Designing a minibinder for a Bradyrhizobium RelE/ParE family toxin

Our target is a type II toxin-antitoxin system RelE/ParE family toxin from Bradyrhizobium.

Target sequence: MRPKLKSRRLGPNTACEYRYTLPALADLDSILTYISATSPQGAERVQRRIRDVIALLLVQPEIGLRTDDPDIRRLTTTPHPFLIFFEIGNQEIIIHAIRHGARDPGGMPCARDPV

Starting binder sequence: MLHVRIDFTRMRNPRGELVYDAFVRFFDEETGERFAYRVEIPATPERAEEVIELVRRLAEHMGPKSINLEVNFSDAPQ

Here is the predicted structure of the unmutated complex.
């Protein structure tokens, strides 16, 4: 017997929850710190862009591509490519990692081979 | 002024672990922008301090603003 989700349509301004893991929050800080070293306003824009993209996931989580881990999906932001790794949980989106698309390809979270 | 509030609520998760549910709210009084982050961590002082430090740094990335940071701890209601 499966638990029922709350029957609520997700709209653009829905207060549907998402959360970060602590490592994912640290990833965000690392990215913003790197950008801020040369462009503090760039870091502001990227932080806002990432929030906007995550808000879209709350409405339309299927825009995330599946990964080798069946529980983890991936979304690439544009025009500046960040990879957002997330899980669709029970009535929430869980952000597991954020990577810079061009700079950190080897730091894949939740790979099929965790070693 | 950028207002930041962190509410750590102590509870047991479905696995029976003692955790803080950290609800982090931002309000930029000059632009009216509001948003929040939510983080689950083990209920220890070390992990709570890590969240506080990360949140302070995230607030600093929002520009040259005065920051008011408030931190609260509570237990989950029955």
């Amino acid at each position: 017997m499966r638990p029922k989700l709350k029957s609520r349509r997700l709209g653009p301004n829905t207060a549907c929850e998402y959360r970060y893991t602590l490592p994912a929050l640290a990833d965000l800080d690392s990215i913003l710190t790197y950008i801020s070293a040369t462009s503090p306003q760039g870091a502001e824009r990227v932080q806002r862009r990432i929030r906007d993209v995550i808000a879209l996931l709350l409405v339309q989580p299927e825009i995330g591509l599946r990964t080798d881990d069946p529980d983890i999906r991936r979304l690439t932001t544009t025009p500046h490519p960040f990879l957002i790794f997330f899980e669709i949980g029970n009535q929430e989106i869980i952000i597991h990692a954020i990577r810079h698309g061009a700079r950190d390809p080897g730091g894949m979270p939740c790979a099929r081979d965790p070693v | 002024m950028l207002h930041v509030r962190i509410d750590f609520t102590r509870m047991r998760n479905p696995r029976g672990e003692l955790v803080y549910d950290a609800f982090v709210r931002f309000f930029d009084e000059e632009t009216g922008e509001r948003f929040a982050y939510r983080v689950e961590i083990p209920a220890t002082p070390e992990r709570a301090e890590e969240v506080i430090e990360l949140v302070r740094r995230l607030a600093e990335h929002m520009g040259p603003k005065s920051i008011n940071l408030e931190v609260n701890f509570s237990d989950a209601p029955q």

All structures and binding outcomes here are computed predictions, not measurements.

We begin with P64A, and the predicted call is no difference. Neither proline nor alanine at this binder loop position keeps steady contact with the target, which probably explains why. The starting design remains our baseline.

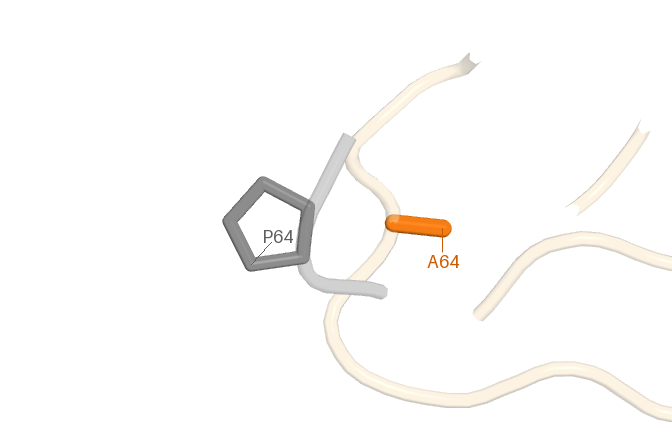
Binder edit P64A, with the old binder overlaid on the new pose and no target residue near enough to draw; close-ups show old side chains gray, new ones orange and target residues blue. Throughout, dashed lines are the polar contacts of just the one model drawn; the description keeps to bonds found in a majority of the models.

Within the binder, I41V leaves predicted affinity about the same. Valine on the third strand still reaches target L22, so the extra carbon of isoleucine seems dispensable. The baseline stays.

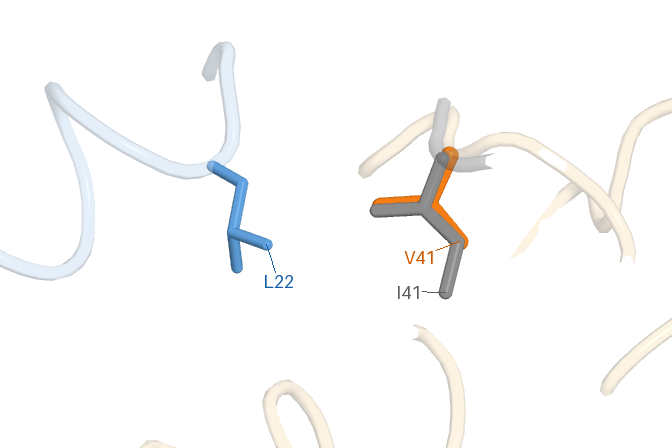
I41V beside target L22.

Taken together, V39I and L54W appear to disfavor modelled binding strongly. Binder residue 39, on the third strand, trades target Y20 for L25, while residue 54, on the first helix, keeps target L25 and D29 but loses A26. Two larger side chains may crowd this patch, though we cannot separate their effects. We keep neither.

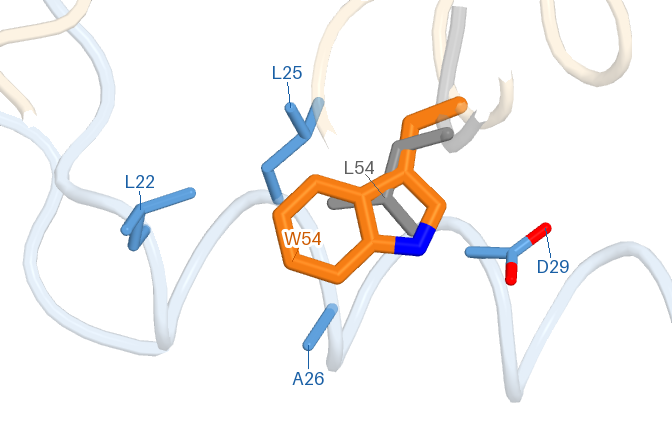
L54W with target L22, L25, A26 and D29.

When E50R is introduced, the predicted complex is tighter. This residue on the binder's first helix rests against target L22 both before and after, so the contacts do not explain the gain. Reversing the charge may help, but no new salt bridge appears. This becomes the baseline.

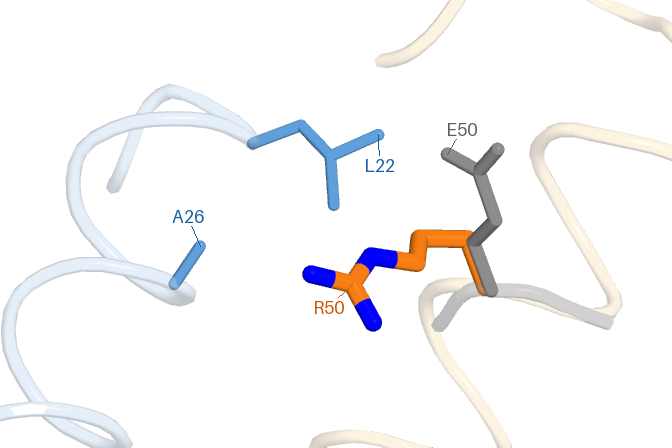
E50R with target L22 and A26.

With E33K and L54K in place, predicted binding is far weaker than for the baseline, and the binder has no reliable placement. Binder E33, on the third strand, had salt bridges to target R48 and R51, which lysine would be expected to repel. The other lysine puts a charge where leucine met target L25, A26 and D29. Either could be responsible, and both are dropped.

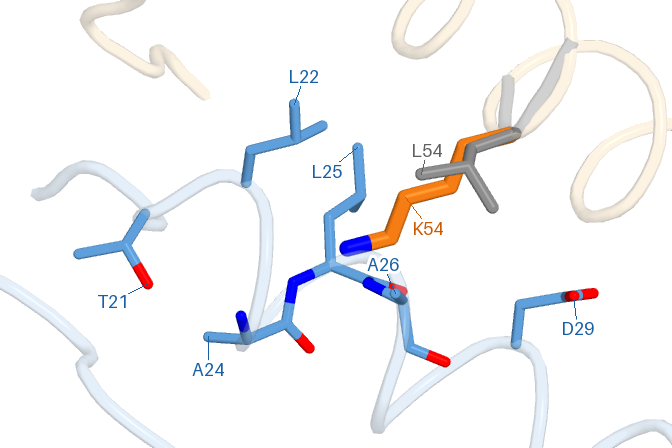
L54K overlaid on the earlier design's pose, with target L22, L25, A26 and D29.

In the variant with R50Y and R57E, the modelled association is far weaker than in the baseline. Binder Y50 still touches target L22. Further along the helix, R57 had a salt bridge to target D29 and a hydrogen bond to T33; glutamate loses both and brings its negative charge close to D29. Repulsion is a plausible cause, but the tyrosine may contribute. Both arginines stay.

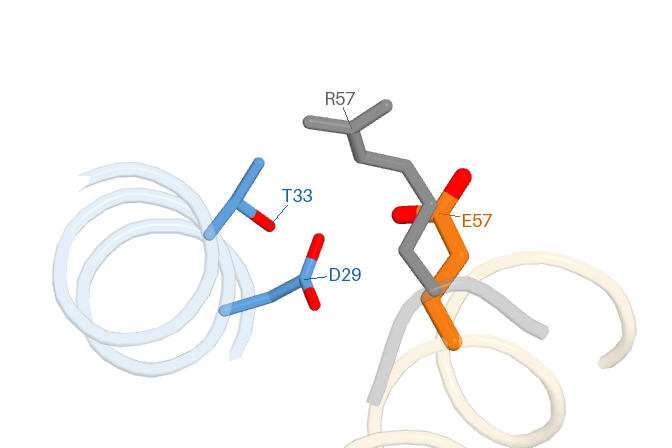
R57E facing target D29 and T33.

For F35W, the predicted call is no difference. Either ring on the binder's third strand lies against target R51, as aromatic rings often do with arginine. Elsewhere, binder M62 gains contact with target Q47 and binder Y37 loses target R51. We keep phenylalanine.

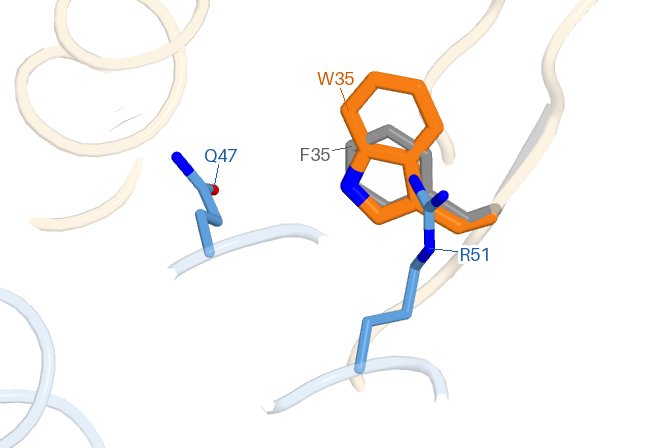
F35W with target Q47 and R51.

The R38V edit does not appreciably alter the binder's predicted affinity. On the third strand, valine retains the contact with target R19 and the backbone hydrogen bond to Y20, and adds a contact with C16. Backbone pairing needs no particular side chain, which may explain the tolerance. The baseline stands.

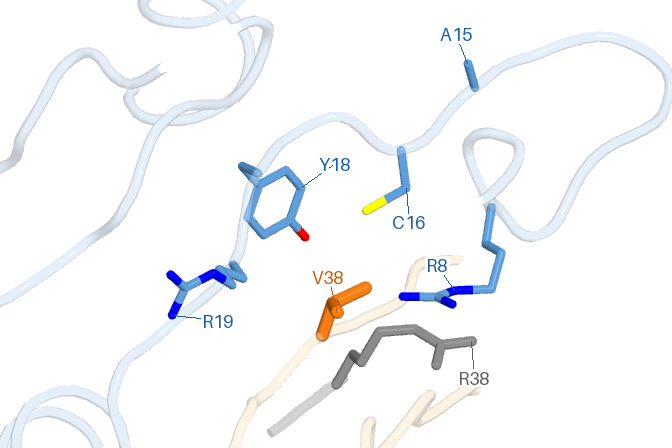
R38V with target C16, Y18 and R19.

Taken on its own, R50F appears to disfavor predicted binding. Phenylalanine keeps target L22 and also reaches A26, so lost contact is not the explanation. Perhaps arginine's charge or flexibility suits this spot better than a ring does. We retain R50.

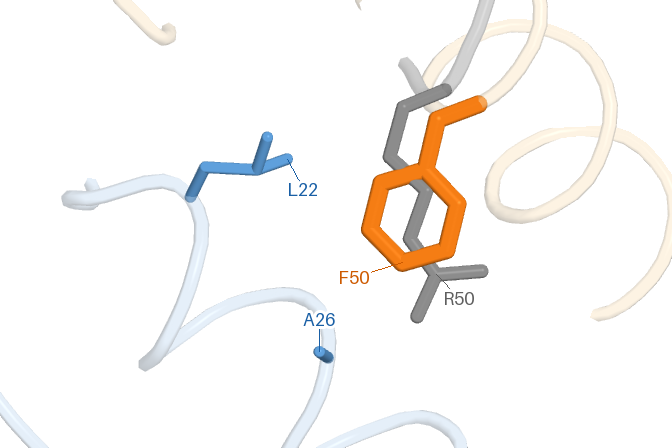
R50F with target L22 and A26.

When F23W and H61Y are introduced, the modelled complex is about as tight as before. Binder residue 23, on the second strand, has no lasting target contact in either form. On the first helix, Y61 keeps histidine's contacts with target D29, L32 and T33, adds hydrogen bonds to the backbone of D29 and T33, and reaches S36. These additions bring the pair no evident benefit, and we keep neither edit.

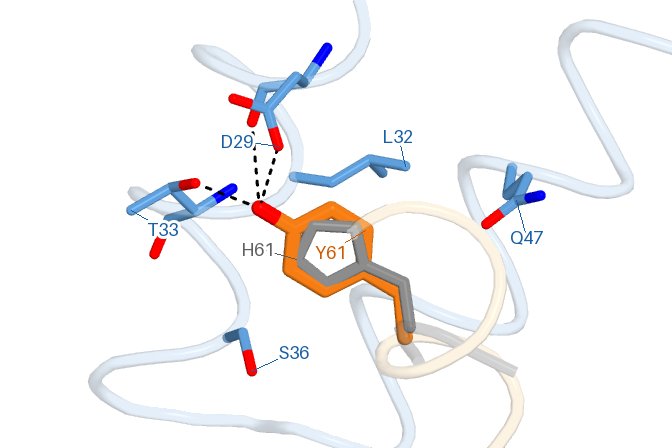
H61Y with target D29, L32, T33 and S36.

With L54V and L58I in place, predicted binding is weaker than for the baseline. Binder V54 touches only target L25, giving up A26 and D29, while I58, a helical turn away, keeps L25 and L28 and adds D29. Valine's shorter reach may be costly, and both new residues branch at the beta carbon, which helices tend to dislike. Both leucines stay.

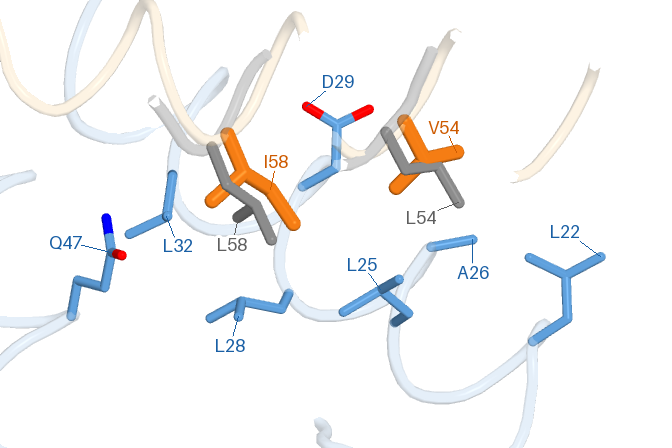
L54V and L58I with target L25, A26, L28 and D29.

In the variant with R50H and L54V, the computed interaction is weaker than in the baseline. Binder H50 still meets target L22, but V54 loses A26, and binder R57 loses its hydrogen bond to target T33. Both designs with V54 miss A26, which suggests leucine fits better, although valine is never tested alone. The baseline is unchanged.

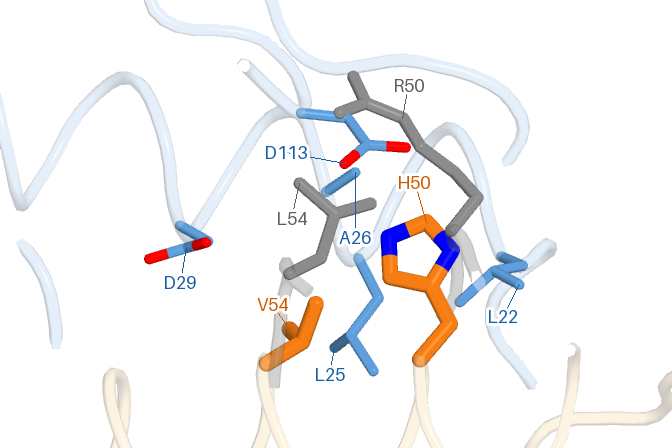
R50H and L54V with target L22, L25, A26 and D29.

For V51E, the predicted call is far worse. Valine on the binder's first helix only grazes target L22, yet with glutamate there is no dependable bound pose. A charge may be poorly tolerated beside that leucine, or it may disturb the binder's own fold. We keep valine.

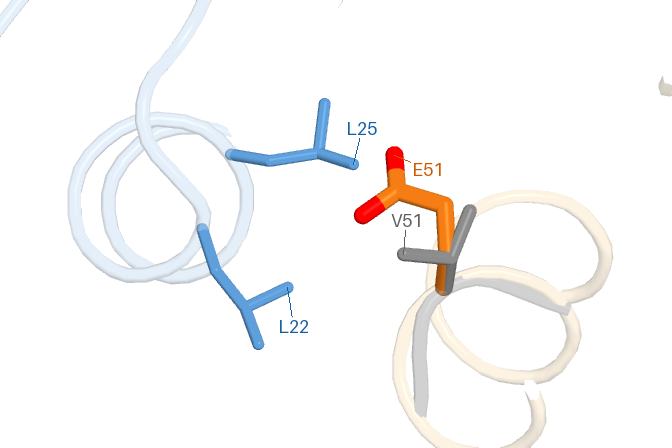
V51E overlaid on the earlier design's pose, with target L22 and L25.

Within the binder, V51Y and L58S together sharply decrease predicted affinity, again leaving the placement uncertain. Tyrosine may be too bulky for valine's spot near target L22, and serine may be too short to cover target L25 and L28 as leucine did. We cannot tell which matters more, and neither is kept.

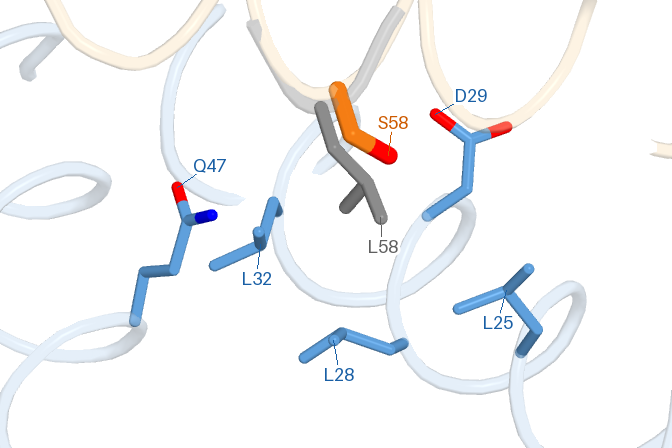
L58S overlaid on the earlier design's pose, with target L25, L28 and Q47.

By itself, V39A appears to disfavor modelled binding. Valine on the binder's strand sat against target Y20, whereas alanine only brushes R19 and Y20. Binder L58 also loses target L25. The smaller side chain probably leaves this hydrophobic patch underfilled, so V39 stays.

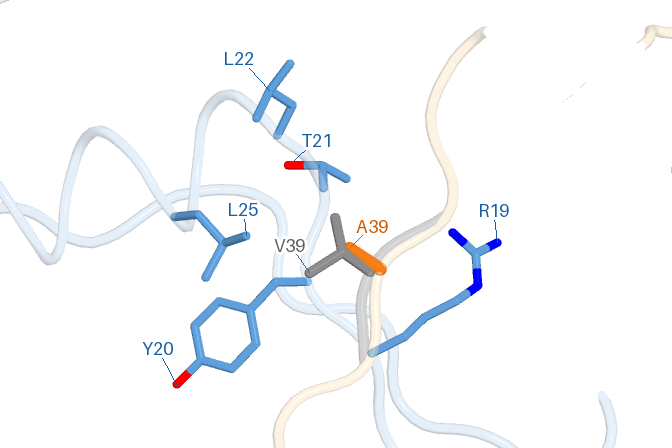
V39A with target R19, Y20 and L25.

When I41V and L58Q are introduced, the predicted complex is tighter. Binder V41 keeps target L22. Binder Q58 gives up target L25 but stays against L28 and forms hydrogen bonds with Q47, one involving backbone. Meanwhile, binder Y37 gains target Y18 and L25 while losing R51, the backbone bond to target Y18 passes from binder A36 to R38, and binder H61 loses its hydrogen bond to target T33.

Since I41V alone made little difference on an earlier baseline, glutamine is the likelier source of the gain. It seems long enough to cover a leucine while offering its amide to a polar neighbor. Both edits enter the new baseline.

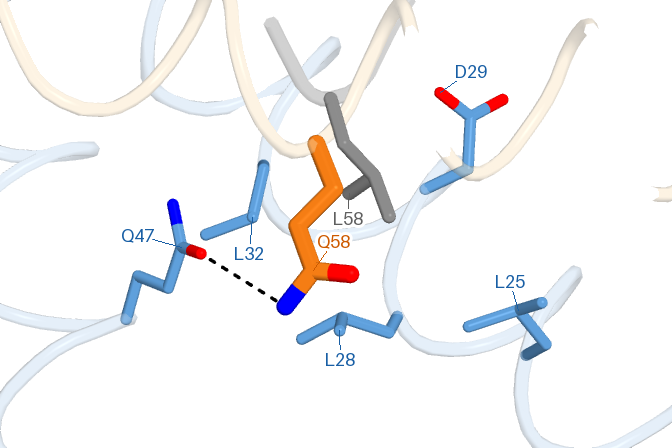
L58Q with target L25, L28 and Q47.

With R38M in place, predicted binding is about the same as for that baseline. Methionine loses the salt bridge to target E17 but preserves the contact with R19 and the backbone bonds to Y18 and Y20. A new salt bridge between binder D21 and target R19 may compensate, or the backbone pairing may simply matter more. We keep R38.

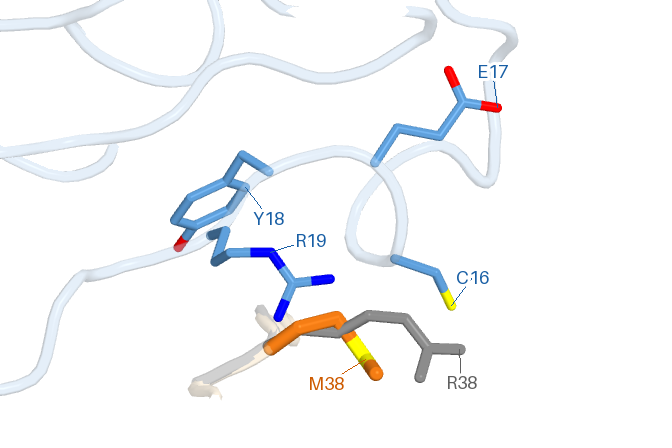
R38M with target E17, Y18 and R19.

The best design overall therefore carries I41V, E50R and L58Q. It is predicted to bind far better than the starting design, with a confidently modelled interface.

Final binder sequence: MLHVRIDFTRMRNPRGELVYDAFVRFFDEETGERFAYRVEVPATPERAERVIELVRRQAEHMGPKSINLEVNFSDAPQ

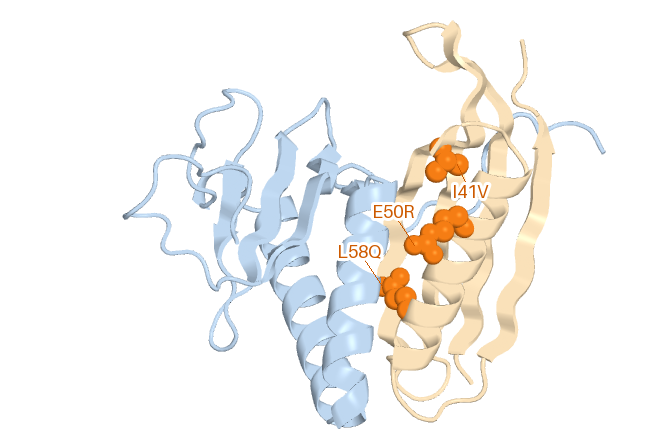
The final complex, with the target pale blue, the binder pale orange and the side chains of I41V, E50R and L58Q as orange spheres.

So what does this target want? The predictions favor a binder strand that pairs with target Y18 and Y20 through the backbone of residue 38, where arginine, valine and methionine all serve. Around it, they favor an aromatic ring at binder 35 against target R51, Y37 against target Y18, Y20 and L25, valine over alanine at binder 39, and valine or isoleucine at binder 41 against target L22.

On the binder's helix, the predictions favor arginine at 50 beside target L22, valine at 51, leucine at 54 across target L25, A26 and D29, and glutamine at 58 to reach target L28 and Q47. Histidine or tyrosine at binder 61 can cover target L32. They also favor opposite charges, with binder E33 facing target R48 and R51 and binder R57 facing target D29, though both were altered only in paired edits.

The predictions argue against glutamate at binder 51, phenylalanine at 50 and alanine at 39. Less certainly, since these came in pairs, they argue against reversing the charge at 33 or 57, putting tyrosine at 51 or serine at 58, and making 54 bulkier, shorter or charged. Extra contacts alone do not reliably improve predicted binding.